Interviewer: The target is a TrmB family transcriptional regulator from Halanaeroarchaeum.

Its sequence is: MEPSIRTFGYPPMSPGQLLEKVFDLSGEEERLYEWMLTQEEPIIPDDVVEFLGCSSSSAYRYIDTLENRGLIVEKAVYRSKQLRSGYVATPPEEVSDALEDWIDRRYELCQEAIENRTFANEIECNAD

The binder starts as: SAEIAEVRRRSERVAANIAEISNRELQSLADALYRAAKRALRLYFDALRRGASPEEIQRRLRDLEQAMQLLQNYKDLLEDYNRRAAQ

Predicted structure:
Amino acid sequence: MEPSIRTFGYPPMSPGQLLEKVFDLSGEEERLYEWMLTQEEPIIPDDVVEFLGCSSSSAYRYIDTLENRGLIVEKAVYRSKQLRSGYVATPPEEVSDALEDWIDRRYELCQEAIENRTFANEIECNAD
Amino acid sequence: SAEIAEVRRRSERVAANIAEISNRELQSLADALYRAAKRALRLYFDALRRGASPEEIQRRLRDLEQAMQLLQNYKDLLEDYNRRAAQ
């Protein structure tokens, strides 16, 4: 069975990366990501300043964190008649699917470990 | 949520006494953790799609993070037990 090009090559986030990103975000970063999911056009750092009421340096830091974790991606946008570096949120369906795969994989690993527990216990007993 | 609180309590009991717990009970907890995580995921993204209140969205996210953390911890507990038993 061939892996789907949509499944493998776009966007390349591992389940471990998604877990780390979900659990390590600050409240402001989570608010920013969730707000960006509702935006129809790419946002620029000035928009983050307005939304969060934060300093410009904080806005750049929050954007850098989300981008480095793959939750947003750069996309050009026209603002004030200039082409600017904007950002869009990774589609929520892609994040949801990756988190679901992470959950499914952990469940499979639990099942494997429970099966292996019987084997490990039998080795210990038989090795007396 | 009540579901997450319950699976947390069960996880703590297993961690304290894993050697005496049957594989059937271990699998039952795995199933419950899986269901809790899948439900929390669904509720979080459904809340986002509905444009739910910020308070609901944060509650759903917190539940999701907790459910995933419990599932991860349980996997680690089971694997650690096996590793130690094999030594």

Designer: All structures and effects of edits discussed here come from computational predictions, not measurements.

Interviewer: The first trial is Leu48Ala+Asn82Ser. In the binder's helix 2, Leu48 has no lasting target contact. In helix 3, Asn82 hydrogen-bonds to the target's Ala113 backbone and rests against Asn116 and Arg117. What happens?

Designer: The pair is predicted to be neutral. Ser82 keeps the hydrogen bond and packs against Ala113 instead. Only gains are carried forward, so the starting design remains the baseline, our running best.

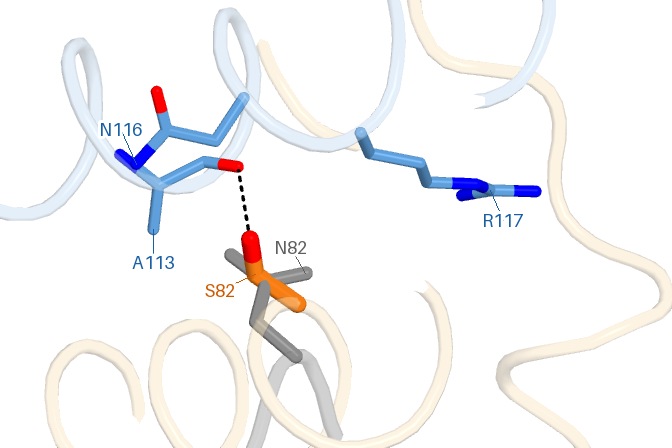
Asn82Ser, with the old side chain gray, the new one orange, and target residues Ala113, Asn116 and Arg117 blue. The close-ups each come from a single predicted structure, whose polar contacts are dashed; a bond that most other predictions lack is treated as absent in the text.

Interviewer: In helix 3, Lys75 lies against the target's Arg106, Leu109 and Cys110. What does Lys75Val do?

Designer: Predicted binding hardly changes. Valine still reaches Arg106 and Leu109, while the binder's Ala30 picks up Cys110, perhaps compensating.

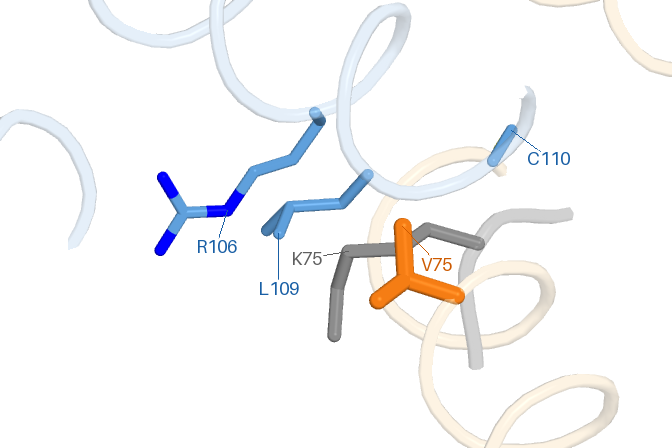
Lys75Val beside target residues Arg106, Leu109 and Cys110.

Interviewer: And Tyr81Ile? This helix 3 tyrosine leans on the target's Arg117 and hydrogen-bonds to Asn121.

Designer: The calculation has no preference. Isoleucine makes no stable contact, and the binder's Asn82 also loses Arg117, suggesting that these contacts contribute little.

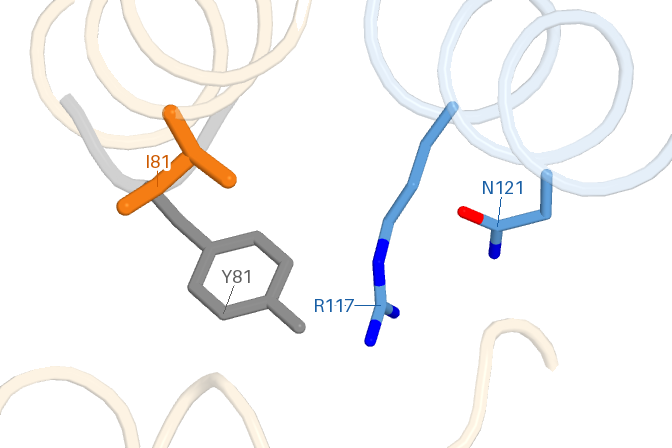
Tyr81Ile with target residues Arg117 and Asn121.

Interviewer: Leu26Met changes a helix 2 residue that touches the target's Ile114 and Arg117. How does it fare?

Designer: It is computed to be neutral. Methionine keeps both partners, so one flexible hydrophobic side chain seems to stand in for the leucine.

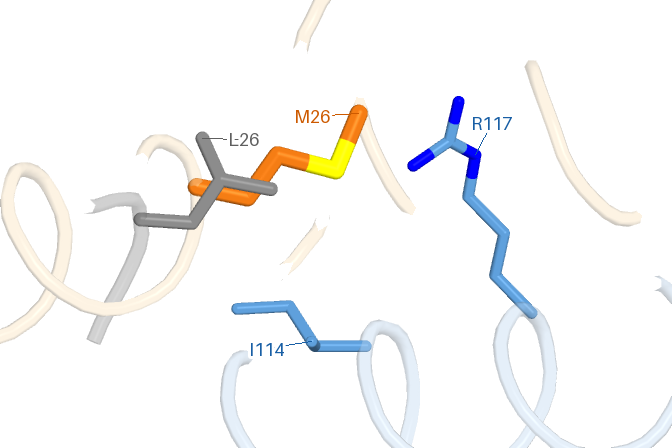
Leu26Met beside target residues Ile114 and Arg117.

Interviewer: What about Tyr44Phe, where the helix 2 tyrosine just grazes the target's Glu34?

Designer: There is no predicted gain or loss. The pose shifts and phenylalanine finds no lasting partner. The hydroxyl appears dispensable in this baseline.

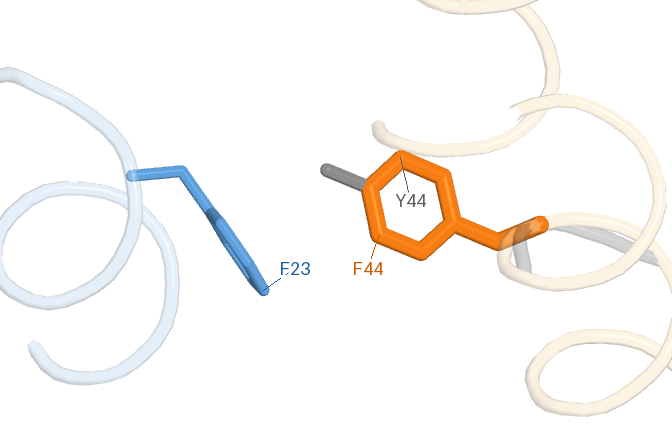
Tyr44Phe with target residue Phe23.

Interviewer: Next is Ile18Trp+Leu78Tyr. Ile18, in a binder loop, brushes the target's Arg117, while Leu78 in helix 3 meets its Cys110, Ala113 and Ile114.

Designer: This is a comparable predicted binder. In a shifted pose, Tyr78 keeps those partners and Trp18 makes a backbone hydrogen bond to Arg117. The binder's Lys75 also sits near the target's Arg106, and their like charges may offset any benefit.

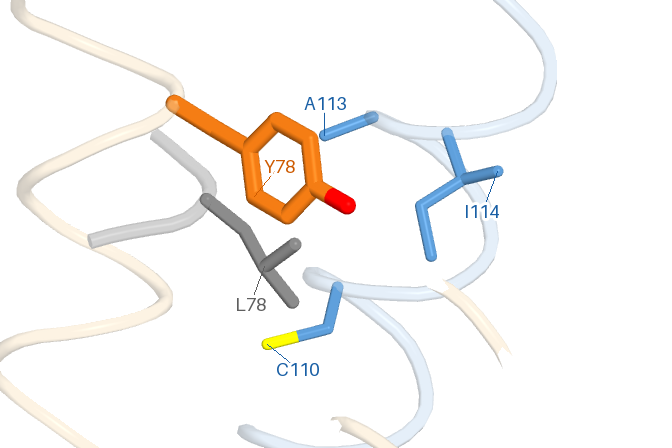
Leu78Tyr with target residues Cys110, Ala113 and Ile114.

Interviewer: What of Ala37Asn+Leu64Glu? Ala37 in helix 2 sits against the target's Ile103, and Leu64 in helix 3 scarcely reaches its Leu99.

Designer: Together they are predicted to be neutral. Asn37 still contacts Ile103, although the binder's Met68 no longer does. Glu64 only skims the target's Leu19, which may be why its charge is tolerated.

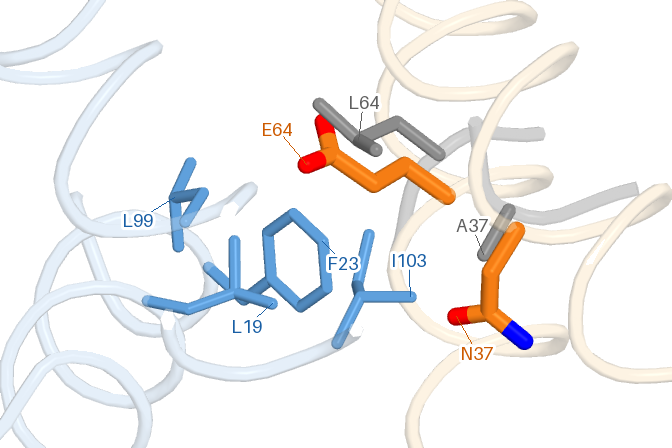
Ala37Asn+Leu64Glu among target residues Leu19, Phe23, Leu99 and Ile103.

Interviewer: Asn23 in helix 2 touches the target's Ile114 and hydrogen-bonds to its backbone and to Thr118. How does Asn23Ala compare?

Designer: It comes out level in the calculation. Alanine loses both bonds and has only glancing contact. Such bonds may add little when water can satisfy the same groups.

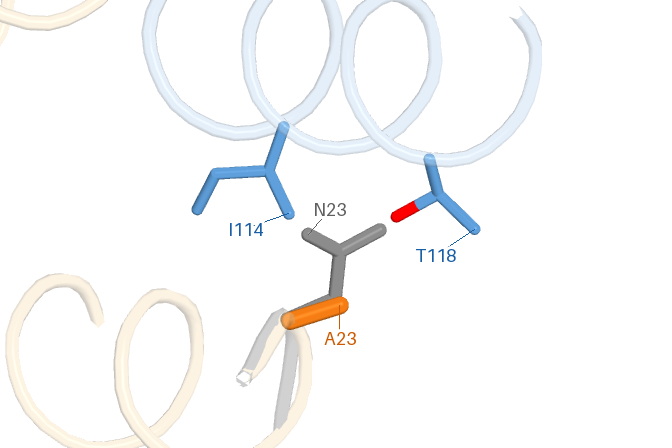
Asn23Ala beside target residues Ile114 and Thr118.

Interviewer: Leu64Ala+Glu79His changes two helix 3 residues with faint contacts, Leu64 to the target's Leu99 and Glu79 to its Leu109 and Ala113. The result?

Designer: Predicted binding stays about the same. Ala64 has no regular partner, while His79 rests on Leu109. Elsewhere, the binder's Arg42 gains a salt bridge to the target's Glu100, but binder Lys75 stops packing against target Arg106 while lying near its charge. These effects may cancel.

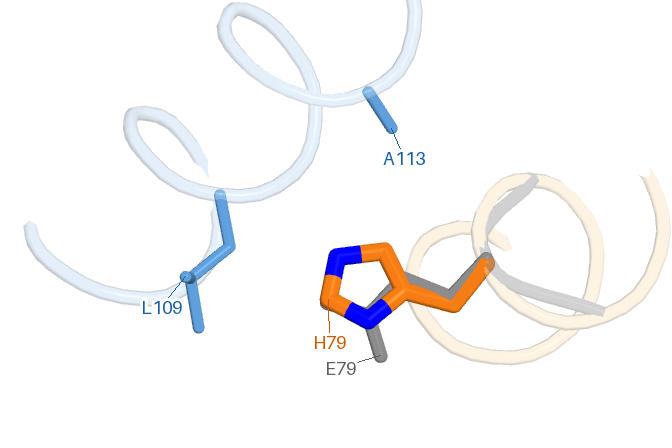
Glu79His with target residues Leu109 and Ala113.

Interviewer: Ala30 in helix 2 touches the target's Tyr107. What comes of Ala30Gln?

Designer: It is neither favored nor disfavored by the calculation. Glutamine hydrogen-bonds to the Tyr107 backbone and also reaches the target's Cys110, Gln111 and Ile114, while the binder's Gln27 loses Ile114. Extra contacts need not make a better design, and the baseline is still the starting sequence.

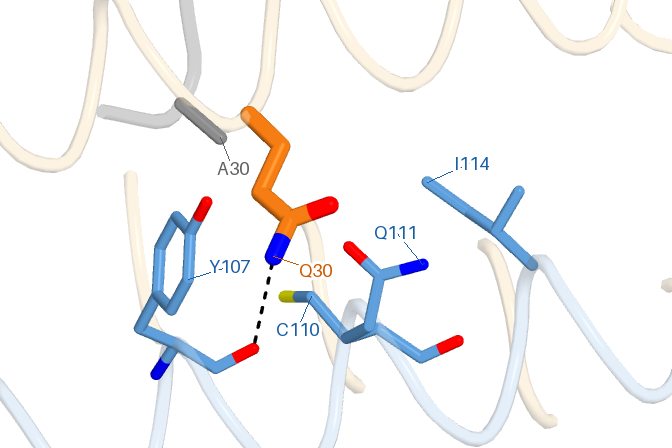
Ala30Gln among target residues Tyr107, Cys110, Gln111 and Ile114.

Interviewer: And Leu61Phe? That helix 3 leucine only brushes the target's Val22.

Designer: It is computed to be favorable and joins the baseline. Phenylalanine packs against the target's Val22 and Glu30. The larger ring probably covers a surface that leucine can hardly reach.

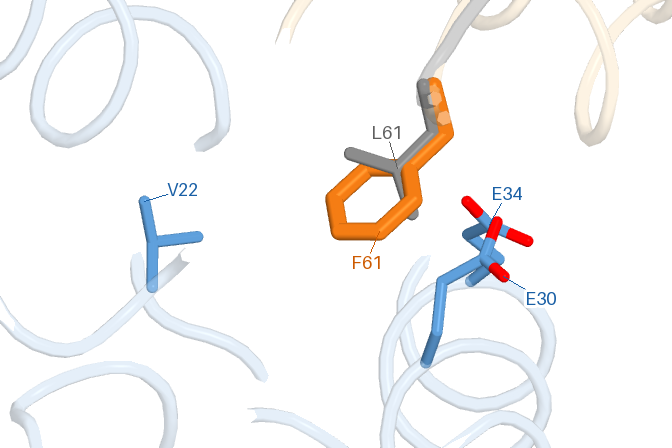
Leu61Phe with target residues Val22, Glu30 and Glu34.

Interviewer: Ala37Gly returns to the helix 2 position facing the target's Ile103. What happens?

Designer: The edit is predicted to be neutral and is not kept. Glycine nearly loses touch with Ile103, so alanine's methyl group seems to contribute little.

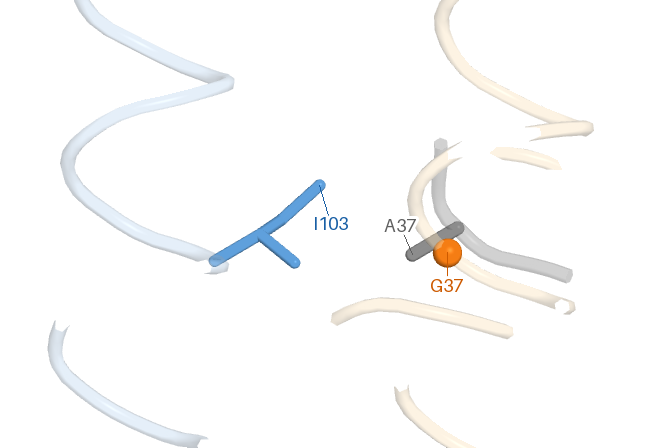
Ala37Gly beside target residue Ile103.

Interviewer: Now Leu41Asn+Met68Leu. Leu41 in helix 2 contacts the target's Leu99, Glu100 and Ile103, and Met68 in helix 3 contacts its Phe23, Leu99, Trp102 and Ile103.

Designer: This is a better predicted binder, and both edits enter the baseline. Asn41 keeps Leu99 and hydrogen-bonds to the side chain and backbone of the target's Ser96. Leu68 retains Phe23, Trp102 and Ile103. A polar anchor beside preserved hydrophobic packing could explain the gain, but neither edit can be credited alone.

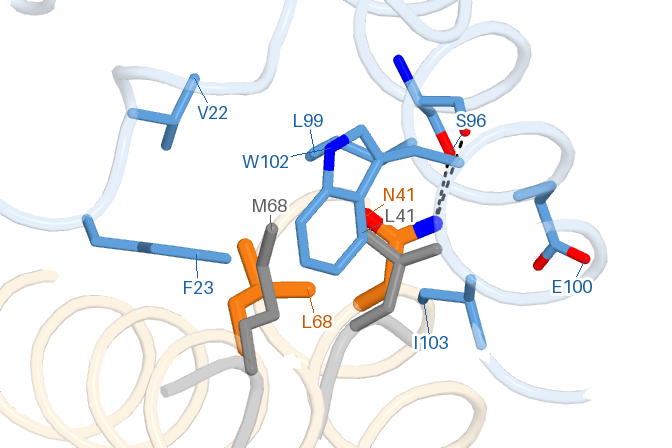
Leu41Asn+Met68Leu with target residues including Phe23, Ser96, Leu99, Trp102 and Ile103.

Interviewer: How about Gln72Trp+Glu79Tyr in helix 3? Gln72 meets the target's Phe23 and Trp102 and hydrogen-bonds to Arg106, while Glu79 grazes its Leu109 and Ala113.

Designer: The pair is a predicted loss and is dropped. Trp72 spreads across the target's Met13, Ser14, Pro15, Trp102 and Arg106 without the hydrogen bond, and Tyr79 lies on Leu109 and Ala113. The binder's Phe61 trades the target's Leu25 and Glu30 for Leu19, and binder Tyr44 loses a hydrogen bond to target Glu34. The added bulk may disturb the fit nearby.

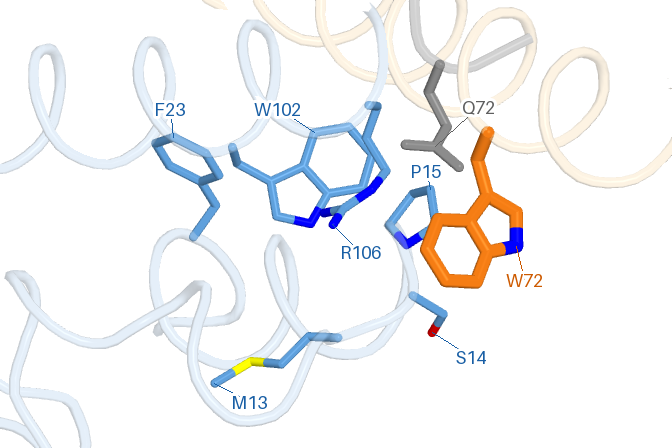
Gln72Trp among target residues Met13, Ser14, Pro15, Phe23, Trp102 and Arg106.

Interviewer: What does Ala37Arg do at the helix 2 contact with the target's Ile103?

Designer: It is strongly disfavored by the calculation, so alanine stays. No reliable bound arrangement emerges, leaving no contacts to interpret. Since glycine is tolerated, as is asparagine in a paired edit, arginine is probably too long for the space or buries a charge there.

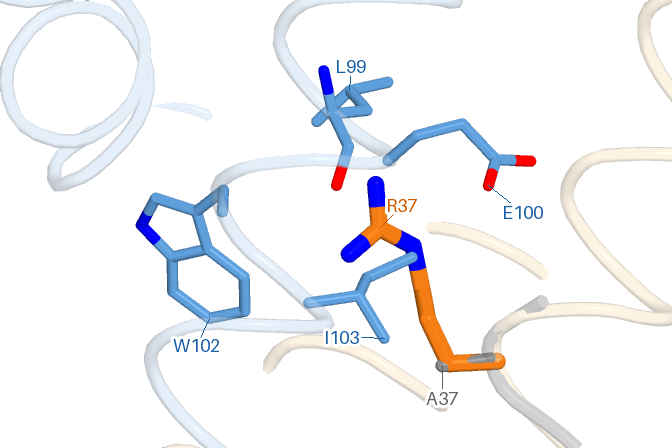
Ala37Arg with target residues Leu99, Glu100, Trp102 and Ile103.

Interviewer: In this baseline, Leu48 of helix 2 rests against the target's Leu37. What about Leu48Pro?

Designer: That gives a poorer predicted binder, and it is set aside. Proline loses the contact and the pose moves, separating the binder's Tyr44, Phe45 and Phe61 from the target's Glu34, Pro92 and Leu25, respectively. Proline lacks a backbone amide hydrogen and may distort the helix. Alanine is tolerated in the first trial, but that baseline has no Leu37 contact, so lost packing could matter too.

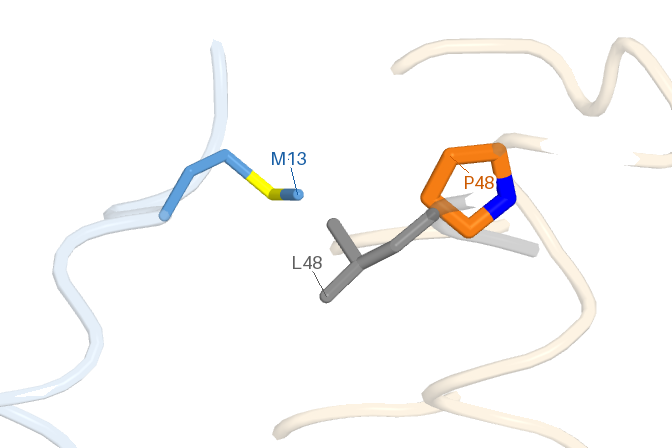
Leu48Pro with target residue Met13.

Interviewer: And Ala37Arg+Leu68Asp? Ala37 in helix 2 touches the target's Ile103, and Leu68 in helix 3 its Phe23, Trp102 and Ile103.

Designer: The predicted loss is large, and neither edit is kept. The binder cannot be placed with any certainty. Aspartate seems ill suited to that hydrophobic patch, but Ala37Arg alone has a similar outcome, so aspartate's own cost is unknown.

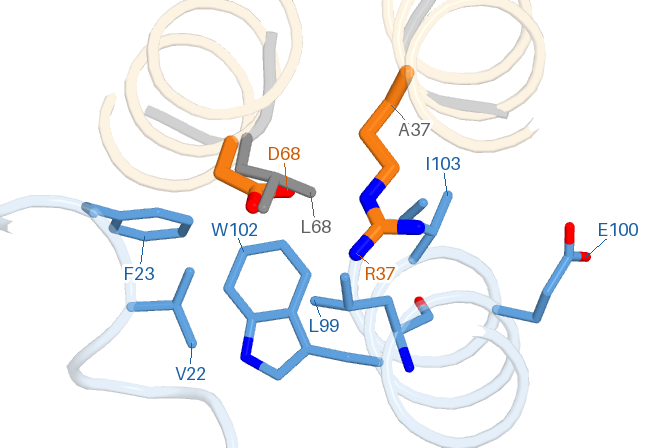
Ala37Arg+Leu68Asp with target residues including Phe23, Leu99, Trp102 and Ile103.

Interviewer: Phe61Leu+Glu65Met is in helix 3. Phe61 now contacts the target's Leu25 and Glu30, while Glu65 touches its Phe23 and hydrogen-bonds to the Leu25 backbone. How does it compare?

Designer: It is predicted to be deleterious, so the baseline stands. Leu61 has no lasting contact, Met65 merely brushes the target's Leu18, and the binder's Leu68 loses Phe23. This fits the earlier preference for phenylalanine, though the missing hydrogen bond may also contribute.

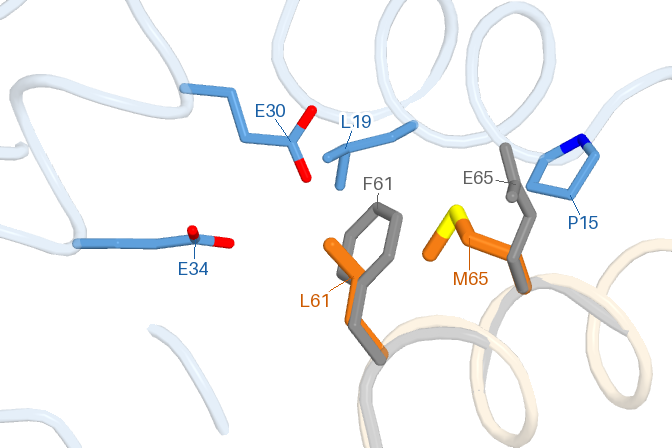
Phe61Leu+Glu65Met with target residues Pro15, Leu19, Glu30 and Glu34.

Interviewer: Gln58 in helix 3 makes only slight contact with the target's Glu30. What does Gln58His do?

Designer: It is favored by the calculation and enters the baseline. Histidine both hydrogen-bonds to Glu30 and packs against it, so its ring plausibly holds a donor where the acidic residue can use it. Elsewhere, the binder's Leu68 switches from the target's Phe23 to Val22, and binder Asn23 loses its bond to target Thr118.

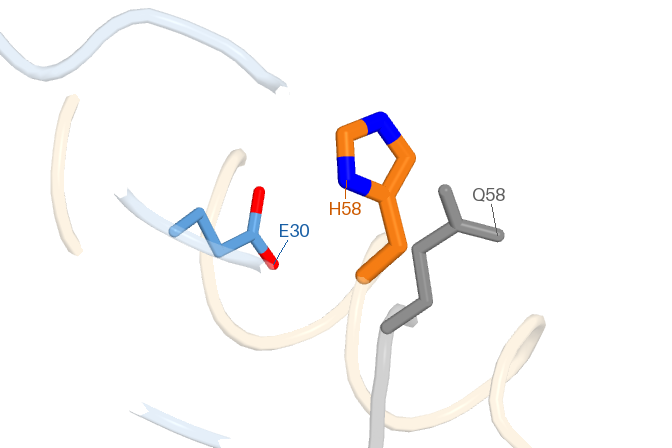
Gln58His beside target residue Glu30.

Interviewer: Which design is best overall?

Designer: The one carrying Leu41Asn+Gln58His+Leu61Phe+Met68Leu. It is a far better predicted binder than the start, with a confidently modelled interface.

Its sequence is: SAEIAEVRRRSERVAANIAEISNRELQSLADALYRAAKRANRLYFDALRRGASPEEIHRRFRDLEQALQLLQNYKDLLEDYNRRAAQ

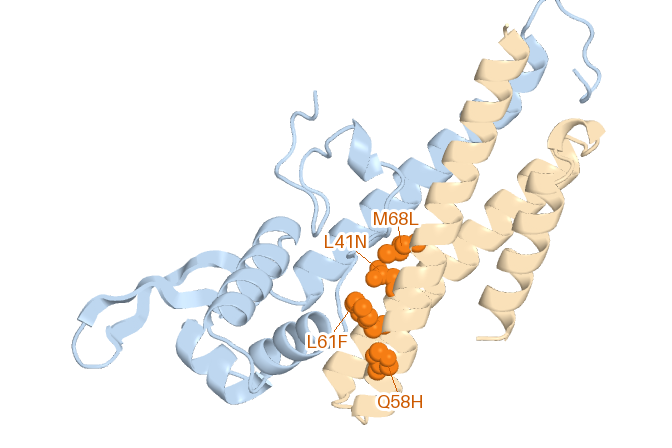
The final complex, with the target pale blue, the binder pale orange, and side chains that differ from the start as orange spheres.

Interviewer: So what does this target want from a binder?

Designer: The predictions favor two helices covering the hydrophobic face that includes the target's Leu99, Trp102, Ile103, Tyr107 and Ile114. The binder supplies nonpolar and aromatic side chains through Leu26, Tyr34, Phe45, Leu68, Leu71 and Leu78. Alongside them, its Lys38 forms salt bridges with the target's Glu100 and Asp104, and its Gln27 and Asp31 hydrogen-bond to the target's Tyr107. Many of these positions are never edited, so their importance is inferred from the modelled structure.

The predicted gains lie toward the target's Val22 to Glu30 region and around its Ser96 and Trp102. There the calculation favors an aromatic ring at binder position 61, a hydrogen-bonding histidine at 58, and asparagine at 41 together with leucine at 68. Edits at binder positions 23, 26, 30, 75 and 81 make little computed difference, even when they add or remove hydrogen bonds.

The predictions argue most strongly for keeping binder position 37 small and avoiding arginine there. They also disfavor proline at 48, bulky aromatics at 72 and 79 together, and giving up Phe61 along with Glu65.